# Side-chain substitutions in a minibinder against a sulfur carrier protein

The target is the bacterial molybdopterin synthase sulfur carrier subunit.

Target sequence: MATVIFFASIREDLGTNQMSVDIESGTRVSALINALATMNGPEWGAILKAENIKIAVNQELITSDIELNAQDEVAFFPPVTGG

Starting binder sequence: SKKVMDFFKIMYNLAKKYGFKEHIEAYDELLEYEEEVKEFLDEVEEPVNFVAGFLNSLDLNKPDDFEDFKKLMKVSTTLVKKLIKLAKEKLANQ

Predicted structure:
Amino acid sequence: MATVIFFASIREDLGTNQMSVDIESGTRVSALINALATMNGPEWGAILKAENIKIAVNQELITSDIELNAQDEVAFFPPVTGG
Amino acid sequence: SKKVMDFFKIMYNLAKKYGFKEHIEAYDELLEYEEEVKEFLDEVEEPVNFVAGFLNSLDLNKPDDFEDFKKLMKVSTTLVKKLIKLAKEKLANQ
């Protein structure tokens, strides 16, 4: 199972700091986000797809829609400047 | 790029204060490659700026923010290790 972690205002907006999700290896980060929205409602998609969201996979910040392994850790960070 | 190394020094001091051995060890190893990593510092500048900005938004006296800080420390450790890896790869290709 993949571990999904939500930081700061994302944690507050979604009401949880972490969850486990069954995914197949090769699942892209965008597909994971769509699965989370299907499981929990469309507001999850809106929050997690926001343009200023940063994503780390296994503690490495990503810049593209990479493929995941089934046991990866995926963290969502909100924008850090209130501009 | 001296800004990147100055930031890792800040994280190193926080790692010593709160007992994050992995970051302490990674920073100590980074210093062994200090000259070699200079050319790669620009490659991590954007994620360092993000980590620095996110850290500044945290109140470490709040338990939830301290939990976020612990995970941010792991992200910082990964950035340090990436620089070491790049330096080692360059030396191996000389």

All structures and binding outcomes described here are computed predictions, not measurements.

## 1. G53N

In the starting design, which is the first baseline, Gly53 of helix 2 only grazes the target's Val80. With G53N, predicted binding comes out about equal to the baseline, and glycine is kept. Asparagine makes the same marginal contact, so it probably adds little useful surface.

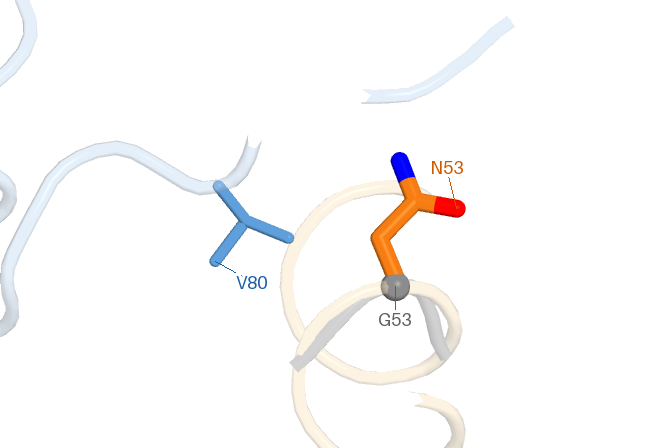
G53N beside target Val80, with the old residue in gray, the new side chain in orange and the target's residue in blue. Each close-up shows one of several predicted models, with close polar atoms joined by dashes; the discussion ignores those that don't recur across predictions.

## 2. G53F

This trial places an aromatic ring at the same position beside target Val80. For G53F, the model expects binding to fall. No reliable pose emerges, but a site that tolerates asparagine may lack room for phenylalanine.

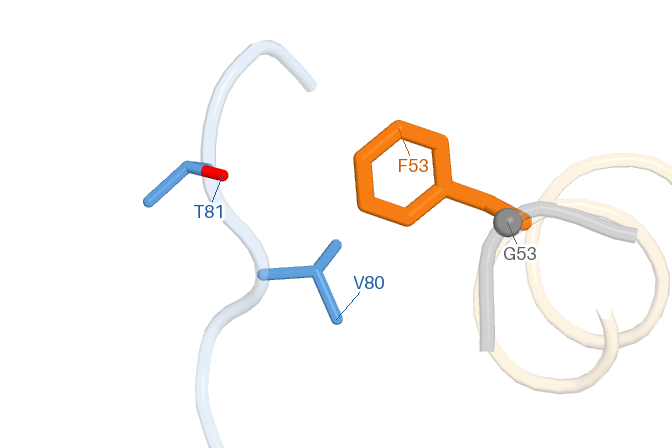
G53F with target Val80 and Thr81.

## 3. F50M/G53Q

Phe50, also in helix 2, rests against the target's Lys54, Leu61, Phe77 and Val80, and here it changes along with Gly53. It seems from the model that F50M/G53Q is highly unfavorable to binding. The variant cannot be placed with confidence. Losing the ring from a largely hydrophobic patch is a plausible cause, although the two substitutions cannot be separated.

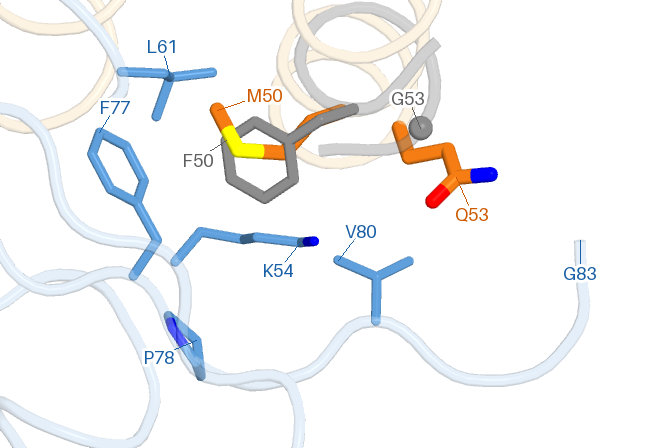
F50M/G53Q with target Lys54, Leu61, Phe77, Pro78, Val80 and Gly83.

## 4. F50Y

Tyrosine retains the ring that Phe50 lays on this patch and adds a hydroxyl. For the F50Y variant, predicted affinity falls relative to the baseline. Its pose is uncertain, but the hydroxyl may crowd the site or be buried without a hydrogen-bond partner.

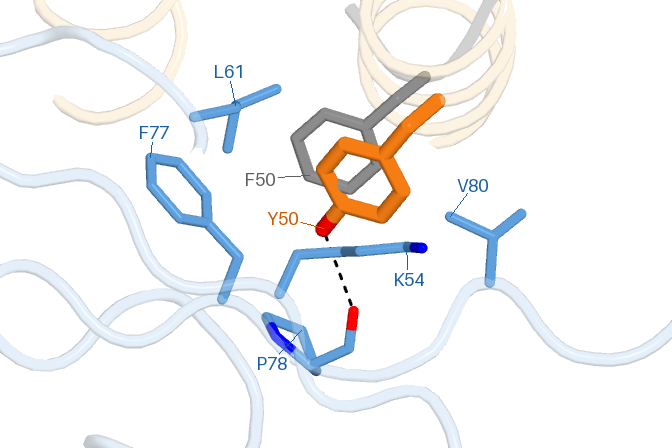
F50Y among target Lys54, Leu61, Phe77, Pro78 and Val80.

## 5. T78L

Thr78 of helix 3 lies against the target's Gln59 and Glu60 and hydrogen-bonds to the Gln59 backbone. In the event of T78L, affinity is expected to decrease sharply. There is no dependable pose to inspect, though a larger, wholly nonpolar side chain plausibly suits these polar neighbors poorly.

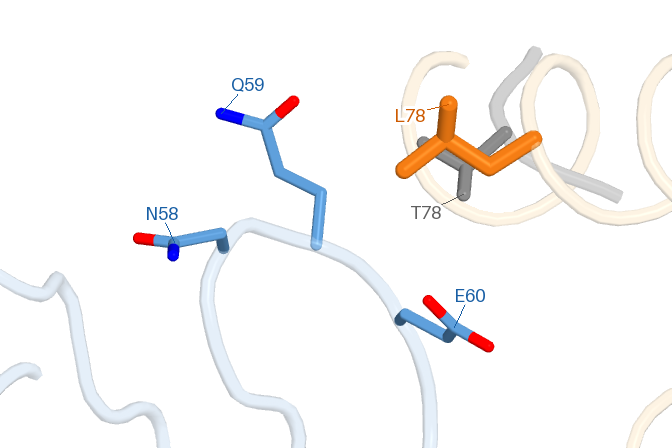
T78L with target Asn58, Gln59 and Glu60.

## 6. D65Y

Asp65 of helix 3 has no persistent contact with the target. With D65Y, modeled binding comes out weaker, so the starting design remains the baseline. The pose is unresolved, and contacts do not explain the loss.

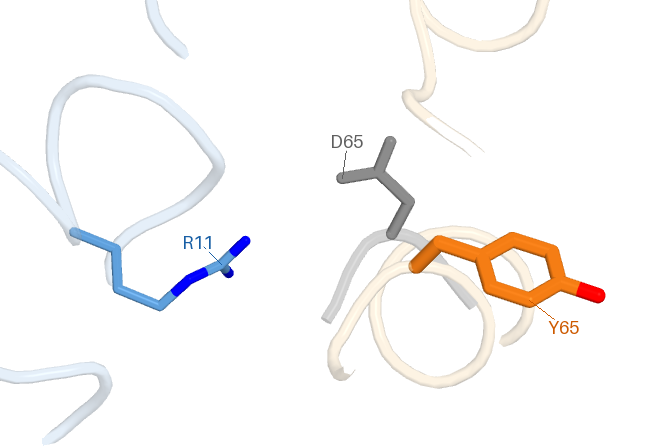
D65Y with target Arg11.

## 7. K71Y

Lys71 of helix 3 leans on Ile5 and Phe7 in a strand of the target. For K71Y, the model expects binding to rise substantially, and the variant becomes the baseline. Tyr71 covers target Phe7, Gln59, Glu73, Ala75 and Phe77 and forms a hydrogen bond with Glu73. The gain probably reflects a broad ring lying across the strands while its hydroxyl finds a polar partner.

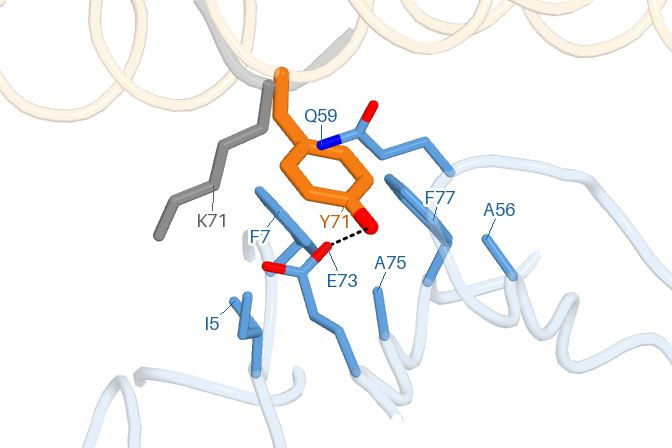
K71Y with target Ile5, Phe7, Gln59, Glu73, Ala75 and Phe77.

## 8. P47D/N49D

In helix 2, Pro47 touches target Leu61, while Asn49 has no lasting partner on the target. It seems that P47D/N49D, when placed in the baseline, is favorable to predicted binding, and both substitutions are carried forward. Asp47 still touches Leu61 and Asp49 gains no steady contact, so the contacts offer no explanation. A change in charge or helix behavior could contribute, but neither substitution can be credited alone.

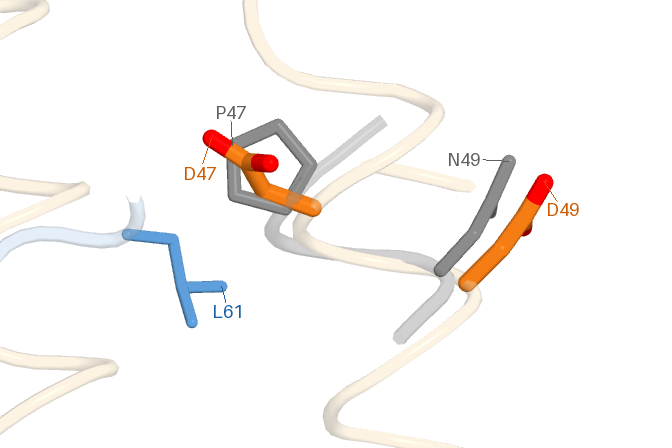
P47D/N49D with target Leu61.

## 9. F50P

Proline replaces the Phe50 ring that spans target Lys54, Leu61, Phe77 and Val80. For the F50P variant, computed affinity falls steeply. Pro50 reaches only Lys54. Elsewhere, binder Asp68 gains a hydrogen bond to the backbone of target Ala8 and binder Leu72 meets target Phe77, while Thr78 loses its backbone bond. The lost hydrophobic packing probably dominates, and proline may also distort helix 2.

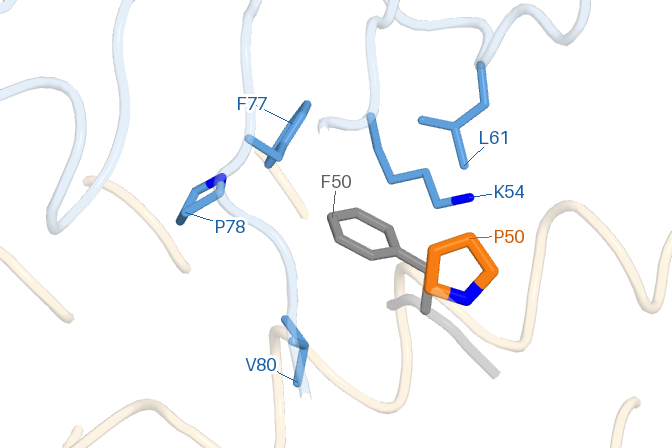
F50P with target Lys54, Leu61, Phe77, Pro78 and Val80.

## 10. F50L

Leucine offers the same patch a hydrophobic side chain smaller than that of Phe50. In the event of F50L, affinity is predicted to decrease greatly. Leu50 also retains only target Lys54, and a new hydrogen bond from Tyr71 to the target's Gln59 backbone does not compensate. Because leucine suits helices well, the result suggests that the ring's reach and shape matter.

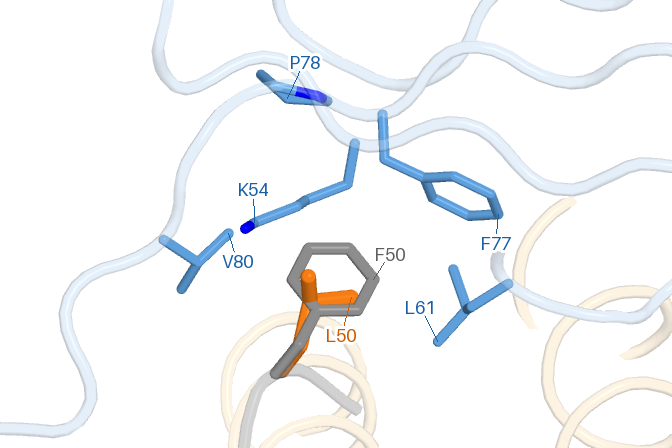
F50L with target Lys54, Leu61, Phe77, Pro78 and Val80.

## 11. D47V/Y71F

This pair removes the charge of Asp47, next to target Leu61, and the hydroxyl of Tyr71, which bonds to target Glu73. With D47V/Y71F, predicted binding comes out much weaker than for the baseline. Val47 keeps the Leu61 contact, and Phe71 keeps the ring's packing and adds target Ile5, but the bond to Glu73 is gone.

Binder Glu46 and Lys82 gain salt bridges to target Lys54 and Glu60, respectively. Meanwhile, binder Val75 leaves Leu61, and Thr78 loses both its backbone bond and its contact with Glu60. The missing hydroxyl may matter, but its effect is not isolated from that of D47V.

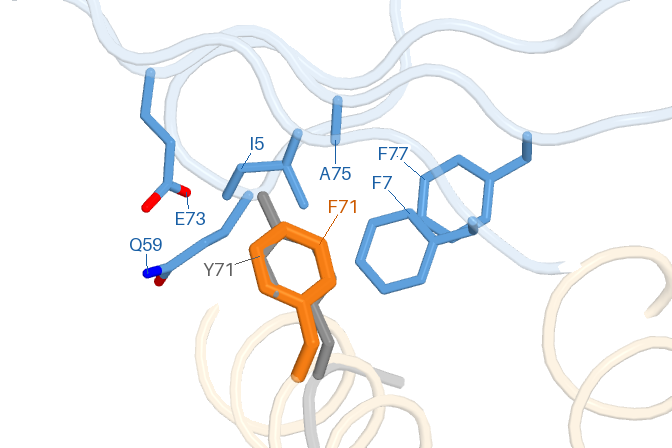
Y71F with target Ile5, Phe7, Gln59, Glu73, Ala75 and Phe77.

## 12. F54I

The binder's Phe54, a helical turn beyond Phe50, sits against target Phe7, Ala8 and Phe77. For F54I, the model expects binding to fall markedly. Ile54 holds Phe77 and picks up target Val80 but loses Phe7 and Ala8, while Glu46 gains a salt bridge to target Lys54. A side chain that branches close to the backbone may be poorly shaped to span this aromatic surface.

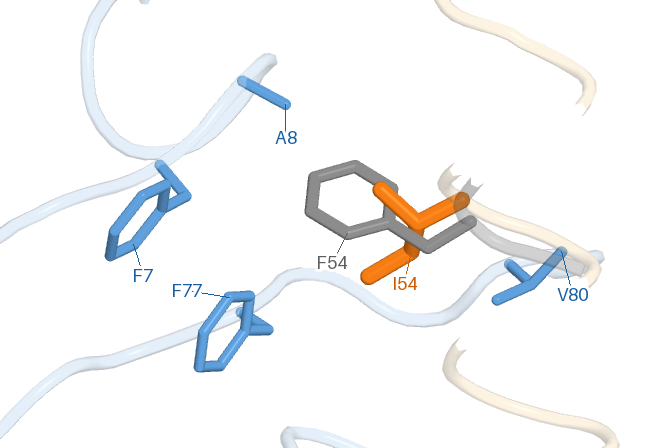
F54I with target Phe7, Ala8, Phe77 and Val80.

## 13. Y71R

Arginine replaces Tyr71, which bonds to target Glu73 and covers the surrounding strands. It seems from the prediction that Y71R is unfavorable to binding. Arg71 touches target Ile5 and Phe7 and forms a salt bridge with Glu73, and Glu46 again pairs with target Lys54. These charge pairs apparently cannot repay the packing lost on target Gln59, Ala75 and Phe77.

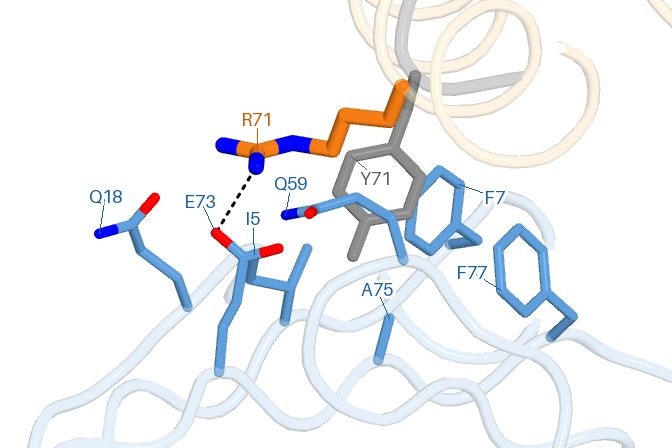
Y71R with target Ile5, Phe7, Gln59, Glu73, Ala75 and Phe77.

## 14. F54L/Y71L

Binder Phe54 and Tyr71, whose contacts both include target Phe7 and Phe77, become leucines together. For the F54L/Y71L variant, predicted affinity stays about level, and the baseline is unchanged. Leu54 contacts target Phe7, Phe77 and Val80, whereas Leu71 reaches only Phe77.

Binder Glu46 gains its salt bridge, Asp68 bonds to the target's Ala8 backbone, and Leu72 meets target Phe7. These adjustments may offset the smaller side chains, but they do not show that either leucine would be tolerated alone.

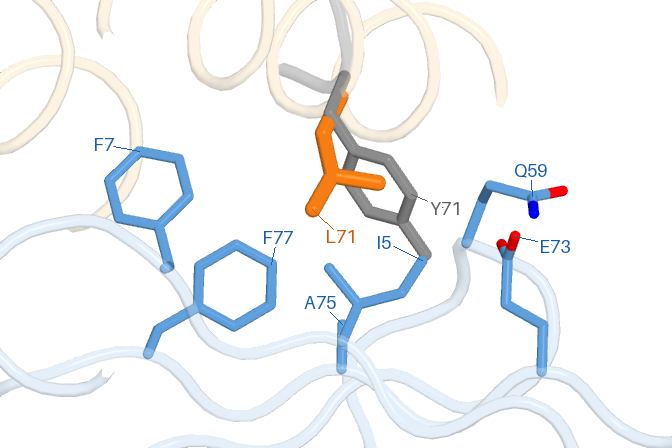
Y71L with target Ile5, Phe7, Gln59, Glu73, Ala75 and Phe77.

## 15. T78Q

A longer polar side chain replaces Thr78 beside target Gln59 and Glu60. In the event of T78Q, modeled affinity will probably stay put, so threonine is retained. Gln78 keeps both neighbors without the backbone hydrogen bond, and binder Phe54 loses target Phe7. Taken with T78L, this suggests that polarity matters more here than that particular bond.

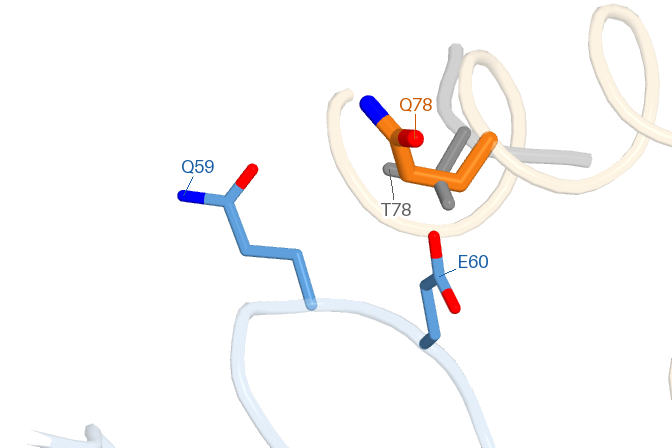
T78Q with target Gln59 and Glu60.

## 16. V51Q

Val51 of helix 2 makes only glancing contact with target Leu61. With V51Q, predicted binding comes out much stronger, and the variant becomes the baseline. Gln51 itself still only brushes Leu61. Elsewhere, Asp68 gains the hydrogen bond to the target's Ala8 backbone and Lys82 a salt bridge to target Glu60, while Phe54 leaves target Phe7 and Thr78 loses its backbone bond. Local contacts do not explain the gain, which may come from a shift in how the helices sit.

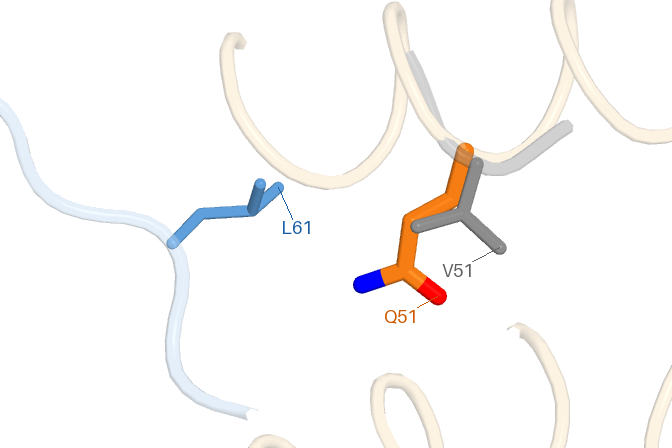
V51Q with target Leu61.

## 17. D68N

Asp68 of helix 3 touches target Phe7, bonds to the Ala8 backbone and forms a salt bridge with Arg11. For D68N, the model expects binding to fall sharply. Asn68 keeps only the Phe7 contact, and binder Phe54 also loses Ala8. Since asparagine is nearly the same size as aspartate, the charged carboxylate is probably what secures this part of the interface.

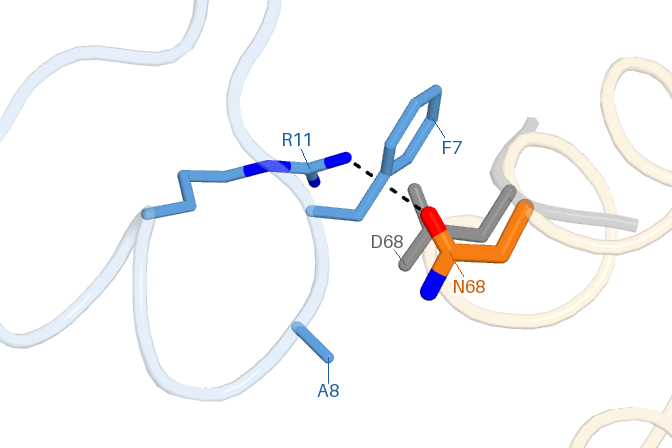
D68N with target Phe7, Ala8 and Arg11.

## 18. Y71M

In the current baseline, Tyr71 covers target Ile5, Phe7, Gln59, Glu73, Ala75 and Phe77. It seems that Y71M is strongly unfavorable to modeled binding. Met71 retains only Phe7 and Phe77 and makes no bond to Glu73. Unlike the double leucine variant, this one gains no contacts elsewhere, which may be why losing the ring costs so much.

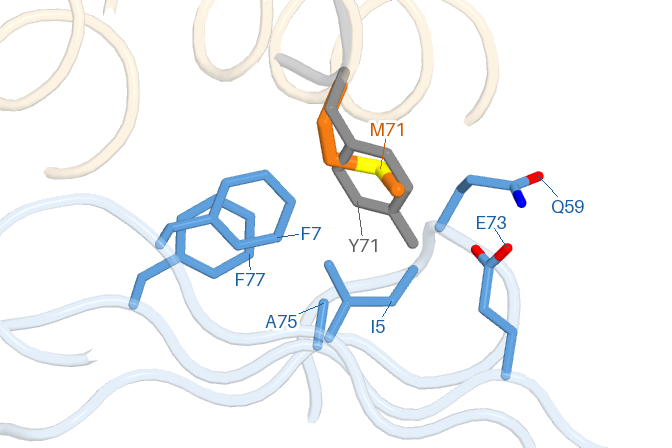
Y71M with target Ile5, Phe7, Gln59, Glu73, Ala75 and Phe77.

## 19. F50L/F54I

Binder Phe50 lies on target Lys54, Leu61, Phe77 and Val80, and Phe54 now lies on target Ala8, Phe77, Pro78 and Val80. For the F50L/F54I variant, predicted affinity falls far below the baseline. Leu50 keeps Lys54 and Leu61, Ile54 keeps only Phe77, and Thr78 loses target Glu60. As with each substitution alone, reduced coverage of the hydrophobic surface is the likely cause.

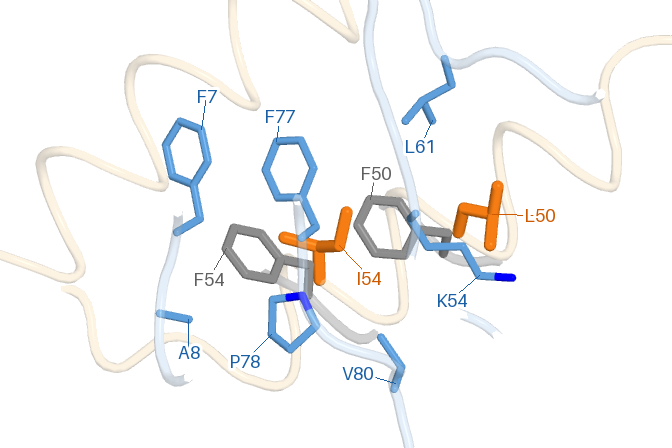
F50L/F54I with target Phe7, Ala8, Lys54, Leu61, Phe77, Pro78 and Val80.

## The resulting design and the target's preferences

The highest-ranked design is the trial 16 variant, P47D/N49D/V51Q/K71Y. Its interface is modeled with confidence, and it is predicted to bind much more strongly than the starting design.

Final binder sequence: SKKVMDFFKIMYNLAKKYGFKEHIEAYDELLEYEEEVKEFLDEVEEDVDFQAGFLNSLDLNKPDDFEDFKYLMKVSTTLVKKLIKLAKEKLANQ

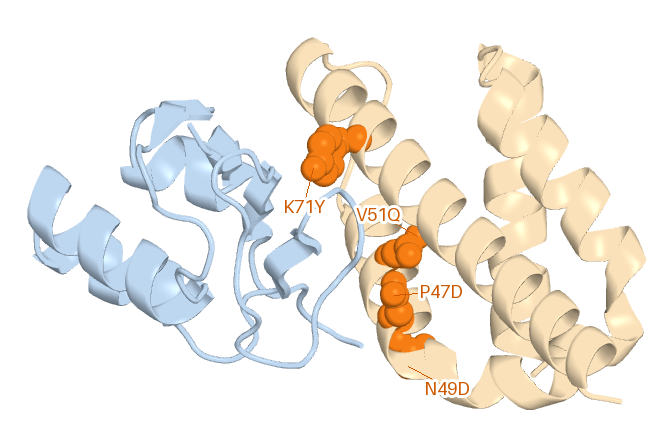
The final complex, with the target in pale blue, the binder in pale orange and the side chains that differ from the start as orange spheres.

The predictions favor an aromatic center around the target's Phe77. Binder positions 50 and 54 are well served by phenylalanine, and position 71 by tyrosine, which both covers the strands and bonds to target Glu73. Around this center, they favor aspartate at 68, facing target Arg11 and the Ala8 backbone, and a polar threonine or glutamine at 78, beside target Gln59 and Glu60. Binder Gln51 and the Asp47/Asp49 pair are also preferred, although their own contacts do not show why.

The predictions disfavor every replacement tried for Phe50, even tyrosine, along with phenylalanine at 53, isoleucine at 54, tyrosine at 65, asparagine at 68 and leucine at 78. Giving up one of the central rings is generally costly. Only the paired leucines at 54 and 71 do so at about level predicted affinity, and they come with new contacts elsewhere.